The starting design is a 66-residue minibinder against a bacterial protein containing a HicB-like antitoxin domain.

Target: MYFIGNIFLNILRSAMNSIKIVIEHHEDGYIGYPLGFVRGAIVGQGDTYVAALKDTESAIQFFIEHYGKDEFLEHLAGGNSTIDAYIAEAAIS

Starting design: DVIIRLSDDRAIEVRVTRNSDGKLIATVSIITSDGDAIPFLVDEFEEDETAVFTIGGRIVPLVYEQ

Folding the sequences together gives this model.
Amino acid sequence: MYFIGNIFLNILRSAMNSIKIVIEHHEDGYIGYPLGFVRGAIVGQGDTYVAALKDTESAIQFFIEHYGKDEFLEHLAGGNSTIDAYIAEAAIS
Amino acid sequence: DVIIRLSDDRAIEVRVTRNSDGKLIATVSIITSDGDAIPFLVDEFEEDETAVFTIGGRIVPLVYEQ
Repeated sequence: MYFIGNIFLNILRSAMNSIKIVIEHHEDGYIGYPLGFVRGAIVGQGDTYVAALKDTESAIQFFIEHYGKDEFLEHLAGGNSTIDAYIAEAAIS
Repeated sequence: DVIIRLSDDRAIEVRVTRNSDGKLIATVSIITSDGDAIPFLVDEFEEDETAVFTIGGRIVPLVYEQ
């Protein structure tokens, strides 16, 4: 059941201690950063979405290598879970 | 003020200023080729807190003391 598989993947994503990464598309490239990181920033860059995501993951790993995983998790909005971020449009006239 | 820039086509600026309450405000911006700063992250933290910026594989710990 492919619909059940999609629901299962969403549940797994919510249950995993995964890091939510925001990727922004700017005119001259892409940047990435972990959602909810406070007292600083971790920023990745790339010419494509995938390149920026990989660079962001690498920057997170580099932080963890220098300061440890517990320090990284402390910076994620005081250790509480960040739920999600959504992009929506509203017409303004 | 502390300004950190990567010298490449996608320069990232971190500007740290101090407000009247003694708290520090860090603004992370993209610097365009025209020299305009486009902020995308803003964070406020206490003077005695350690803030760490990792940009383009460079770690810059900021400890602001009086």

All structures and effects on binding described here are computed predictions, not laboratory measurements.

The binder's fifth strand runs alongside the target, with Val52 and Thr54 making backbone hydrogen bonds to target Arg39, Ala41 and Val43. On one side, binder Ile30 and Phe40 cover the target's sheet around Ile31, and binder Arg10 forms a salt bridge with target Asp47. On the other, binder Ile59 meets Phe62, His66 and Tyr67 of a target helix. Each candidate is made from the best design so far, called the baseline, and compared with it.

## Candidate 1

Q: Does F40I/A51L/F53L/I59F tend to improve or spoil binding?

A: It tends to spoil predicted binding. In the baseline, binder Phe40 touches target Ile31, Tyr33 and Val43, while binder Ala51, Phe53 and Ile59 meet the target's Arg39, Gly40–Ala41 and helix, respectively. The candidate cannot be placed reliably on the target, so its contacts are unknown, and no single replacement can be blamed.

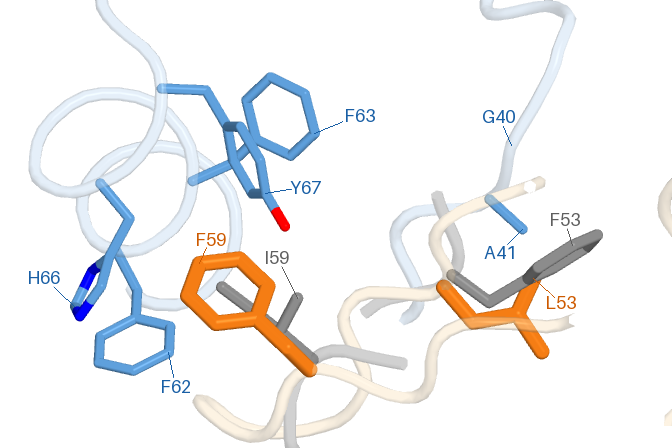
I59F and F53L (old side chains gray, new orange) are shown with target Gly40, Ala41, Phe62, Phe63, His66 and Tyr67 (blue). Throughout, dashed lines are the polar contacts of just the one model drawn; some don't hold up in repeat predictions, and the text doesn't count them.

## Candidate 2

Q: Would R10V make a stronger or a weaker candidate?

A: Neither; it is predicted to be about equivalent. Valine on the binder's second strand still touches target Asp28, but gives up arginine's contact with Gln45 and salt bridge to Asp47. Binder Ile12 gains target Val43, which may compensate.

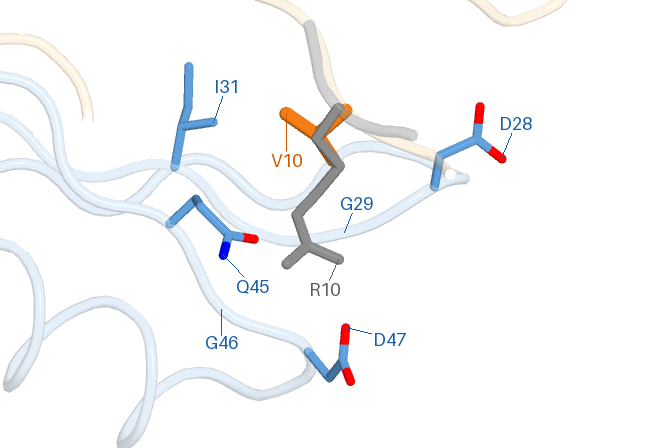
R10V is shown with target residues including Asp28, Gln45 and Asp47.

## Candidate 3

Q: Does the F53Y variant bind less or more avidly than the baseline?

A: About equally avidly, as modelled. Either ring on the binder's fifth strand rests against target Gly40 and Ala41, and the added hydroxyl finds no new partner. The starting design remains the baseline.

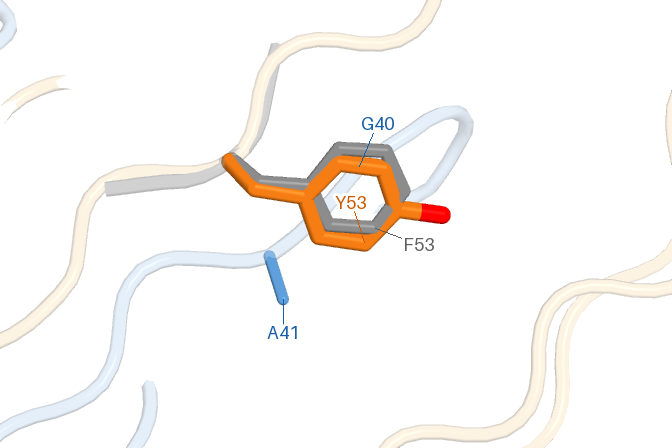
F53Y is shown with target Gly40 and Ala41.

## Candidate 4

Q: Does G57R make this a better binder?

A: Yes, a far better one by prediction, and it becomes the baseline. Gly57, in a binder loop, only grazes target Phe62. Arginine lies against that ring and hydrogen-bonds to target Ser58, while binder Thr54 gains target Ala59. A long hydrocarbon stem with a polar tip probably suits this helix, which offers aromatic and polar groups close together.

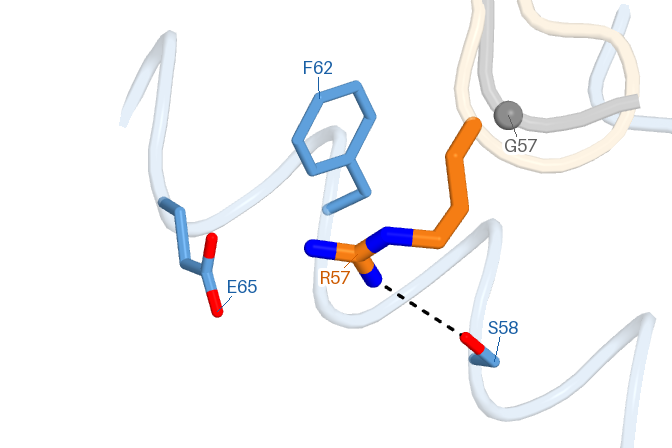
G57R is shown with target Ser58, Phe62 and Glu65.

## Candidate 5

Q: If D8K were made, would binding suffer?

A: No, it is expected to hold steady. Neither side chain at this binder loop position keeps a contact with the target, which may be why reversing the charge matters little. Elsewhere, binder Thr54 trades target Ala59 for Phe62, and binder Ile12 leaves target Gln45.

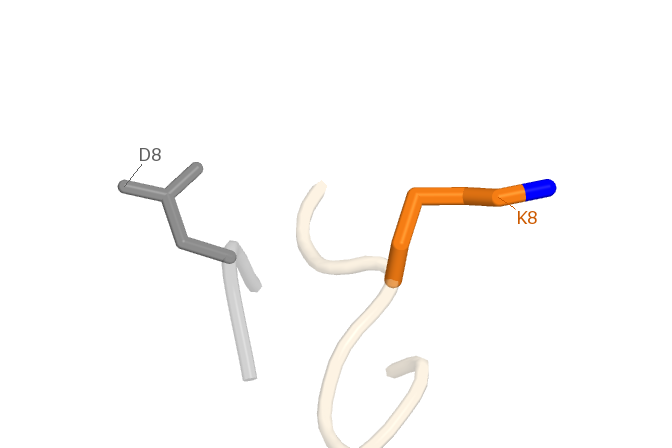
D8K is shown with the old binder overlaid on the new pose and no target residue in range.

## Candidate 6

Q: Does T32S make this a weaker binder?

A: No, computed binding is essentially unchanged. Thr32, on the binder's third strand, has no lasting target contact, and the smaller serine merely brushes target Asp28. The baseline still carries only G57R.

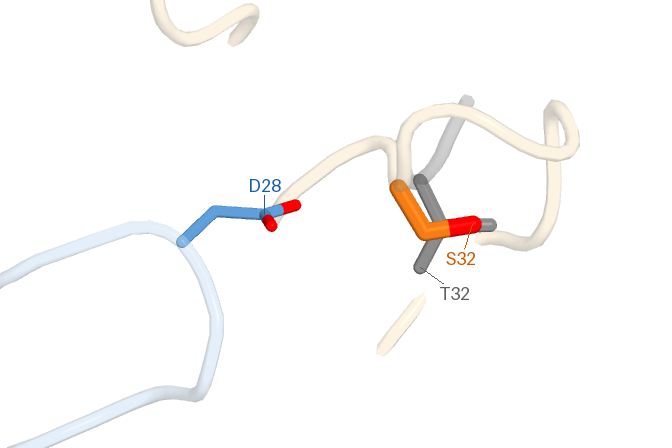
T32S is shown with target Asp28.

## Candidate 7

Q: Does I30Y/T32S/D43T/T54I tend to improve or spoil binding?

A: It tends to improve predicted binding, and all four replacements join the baseline. Binder Tyr30 keeps isoleucine's contacts with target His26 and Ile31 and adds Asp28. Binder Ser32 skims that aspartate, and its neighbour Ser33 now hydrogen-bonds to it. Binder Thr43 retains the bond that Asp43 makes to the backbone of target Arg39 and adds one to Gly40.

Binder Ile54 preserves threonine's strand pairing and extends its reach from target Ile42 and Ala59 to Phe62 and Phe63, a greasy patch that plausibly prefers a nonpolar side chain. Binder Ala51 and Ile55 lose target Arg39 and Val43, respectively. T32S alone makes little difference, but the gain cannot be assigned to any one of the others.

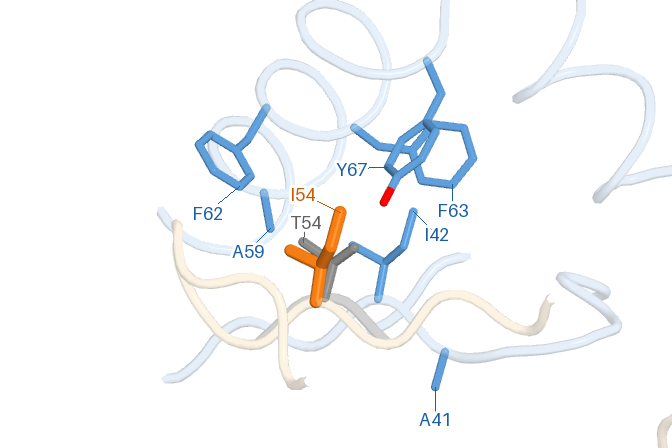
T54I is shown with target Ala41, Ile42, Ala59, Phe62, Phe63 and Tyr67.

## Candidate 8

Q: Would E44P make a stronger or a weaker candidate?

A: Neither, according to the prediction. Glutamate and proline both make only glancing contact with target Arg39. Proline often disrupts strands, yet this spot on the binder's fourth strand appears to tolerate it.

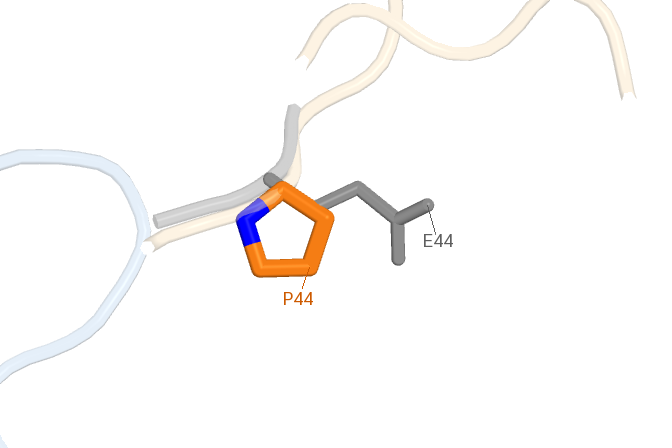
E44P is shown with no target residue near enough to draw.

## Candidate 9

Q: Does the E44D variant bind less or more avidly than the baseline?

A: About equally avidly, by computation. The shorter acid, like glutamate, scarcely meets target Arg39, again suggesting a peripheral position. Binder Tyr30 loses target Ile31 at no evident cost, and the baseline keeps Glu44.

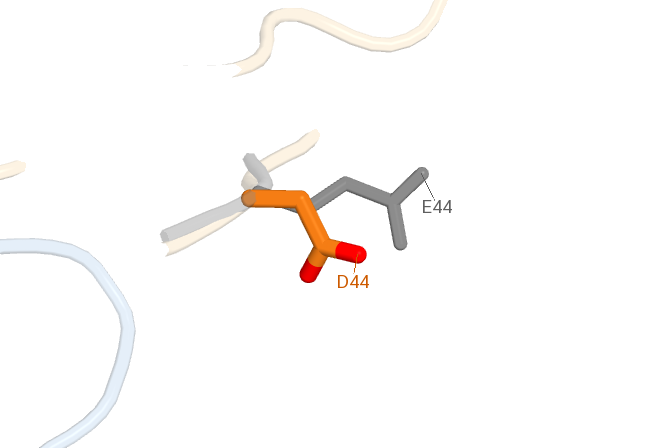
E44D is shown with no target residue in range.

## Candidate 10

Q: Does R58P make this a better binder?

A: No, it is predicted to be far worse. Proline in this binder loop presses against target Phe62, which arginine only brushes, and binder Pro61 and Ile55 gain target Phe62 and Val43, respectively. However, binder Arg57 loses its hydrogen bonds to target Ser58, and binder Thr43 loses its bond to target Gly40. Proline's restricted backbone may reshape the loop, at a cost the added packing cannot repay.

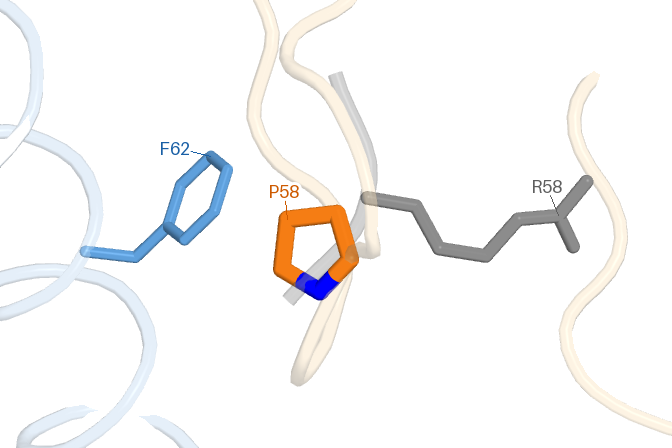
R58P is shown with target Phe62.

## Candidate 11

Q: If F40W were made, would binding suffer?

A: Yes, predicted binding would suffer greatly. Phe40, on the binder's fourth strand, sits against target Ile31, Tyr33 and Val43. Tryptophan keeps Ile31 but exchanges the others for the more polar His26 and Gln45. Binder Tyr30 loses target His26 and Ile31, and binder Ser33 loses its backbone bond to target Asp28, although binder Ala51 regains target Arg39. The larger ring probably fits poorly and crowds its neighbours.

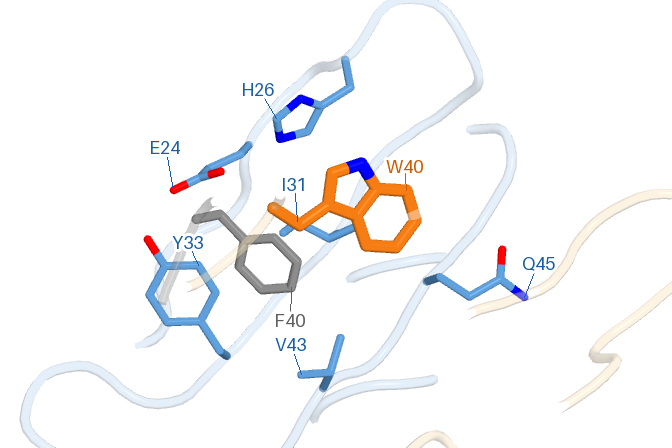
F40W is shown with target Glu24, His26, Ile31, Tyr33, Val43 and Gln45.

## Candidate 12

Q: Does S7P make this a weaker binder?

A: No, modelled binding stays about the same. Neither residue on the binder's first strand holds a contact with the target. Binder Tyr30 gains a hydrogen bond to target Asp28 and loses target Ile31, with no apparent net effect.

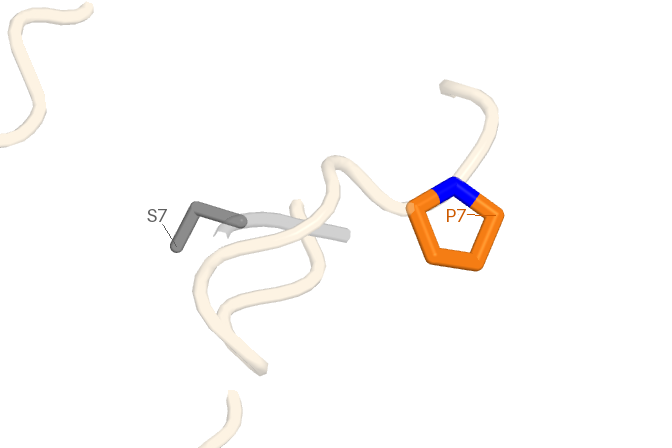
S7P is shown with the old binder overlaid on the new pose and no target residue near enough to draw.

## Candidate 13

Q: Does V52M tend to improve or spoil binding?

A: It tends to spoil it in the prediction. Methionine on the binder's fifth strand keeps valine's backbone bonds and its contacts with target Phe63 and Tyr67, and also reaches Glu71. Binder Ile59, though, loses target Tyr67. Compact, branched valine may support the strand better and leave more room beside the helix.

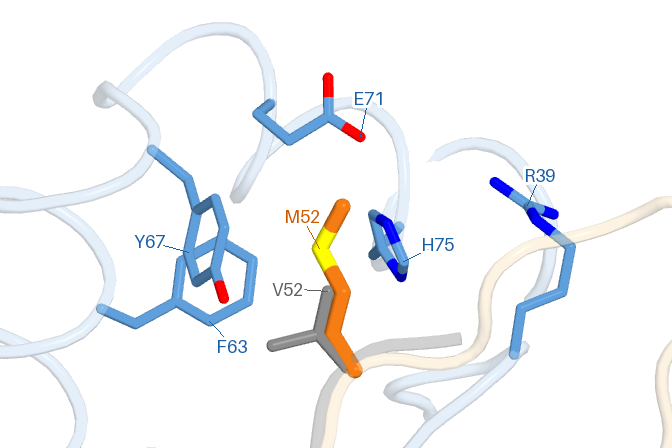
V52M is shown with target Arg39, Phe63, Tyr67, Glu71 and His75.

## Candidate 14

Q: Made on the present baseline, does the F53Y variant bind less or more avidly?

A: Less avidly, as computed. The ring still lies on target Gly40 and Ala41, but binder Thr43 loses its hydrogen bonds to the backbone of target Arg39 and Gly40. Binder Tyr30 also loses target Ile31, while binder Ala51 regains target Arg39. Since this replacement is neutral in the starting design, which has Asp43, the hydroxyl may interfere specifically with the newer arrangement around Thr43.

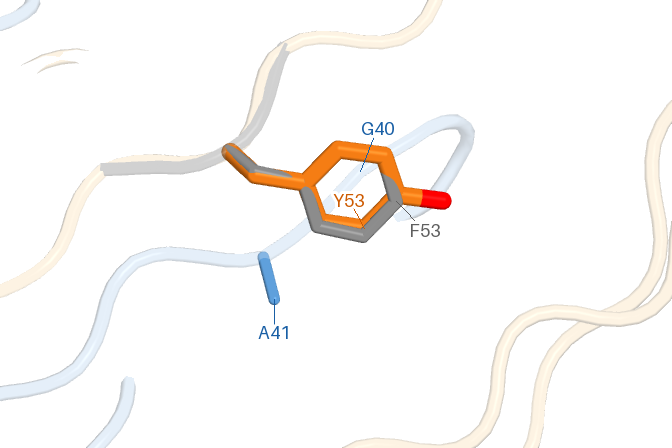
F53Y is shown beside target Gly40 and Ala41.

## Candidate 15

Q: Does D34K make this a better binder?

A: Yes, it is predicted to, and it joins the baseline. Neither residue in this binder loop steadily touches the target, so direct contacts do not explain the gain. Elsewhere, binder Leu6 meets target Gln45, and target Asp28 gains a contact from binder Arg10 and a hydrogen bond from binder Tyr30. Reversing the charge may ease the approach to this acidic part of the target.

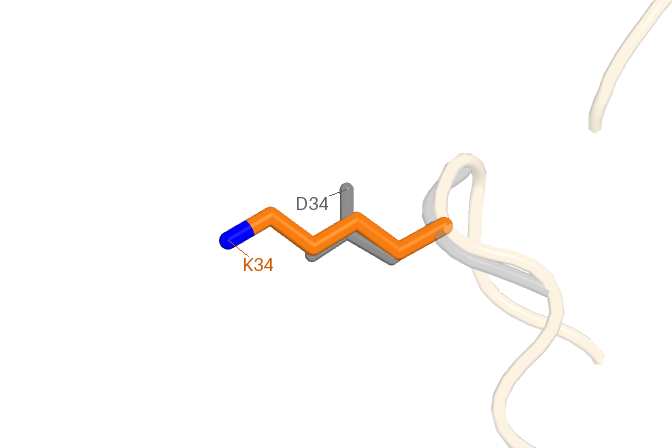
D34K is shown with no target residue close enough to appear.

## Candidate 16

Q: If D36R were made, would binding suffer?

A: No, it is expected to hold steady, and the baseline keeps Asp36. That aspartate, on the binder's fourth strand, has no regular target partner, whereas arginine forms a salt bridge with target Glu27. Such a pair may gain little because both charges are already well served by water.

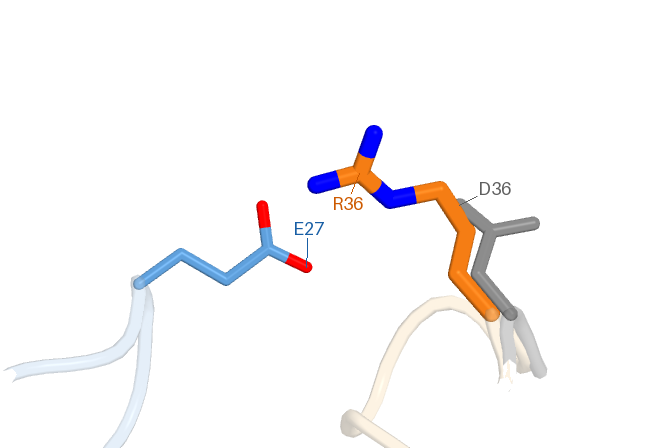
D36R is shown with target Glu27.

## What the target wants

The best design carries I30Y/T32S/D34K/D43T/T54I/G57R. It is predicted to bind far better than the starting design, and its interface is modelled with confidence.

Final design: DVIIRLSDDRAIEVRVTRNSDGKLIATVSYISSKGDAIPFLVTEFEEDETAVFIIGRRIVPLVYEQ

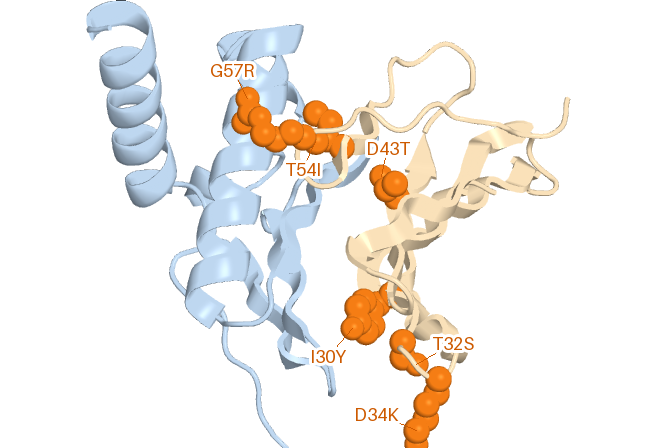
The final complex is shown with the target pale blue, the binder pale orange and the side chains changed from the start as orange spheres.

The predictions favor a binder strand paired with the target's backbone from Arg39 to Val43, carrying compact Val52, aromatic Phe53 and nonpolar Ile54. At the target's helix, they favor a long side chain with a polar tip at binder position 57. Arginine there is the clearest single gain, and in the final design it engages target Ser58 and Phe62 and forms a salt bridge with Glu65, while binder Ile59 lies against the helix's aromatic rings.

Over the target's sheet, they favor phenylalanine at binder position 40. Hydrogen bonds flank it, from binder Tyr30 and Ser33 to target Asp28 and from binder Thr43 to the backbone of target Arg39 and Gly40, though Tyr30, Thr43 and Ile54 are supported only as a group. Lysine is preferred to aspartate at binder position 34, but positive charge at 8 or 36 brings no clear benefit.

The predictions argue against tryptophan at binder position 40, methionine at 52, proline at 58 and, in the improved interface, tyrosine at 53. Each adds a contact somewhere while disturbing others already in place.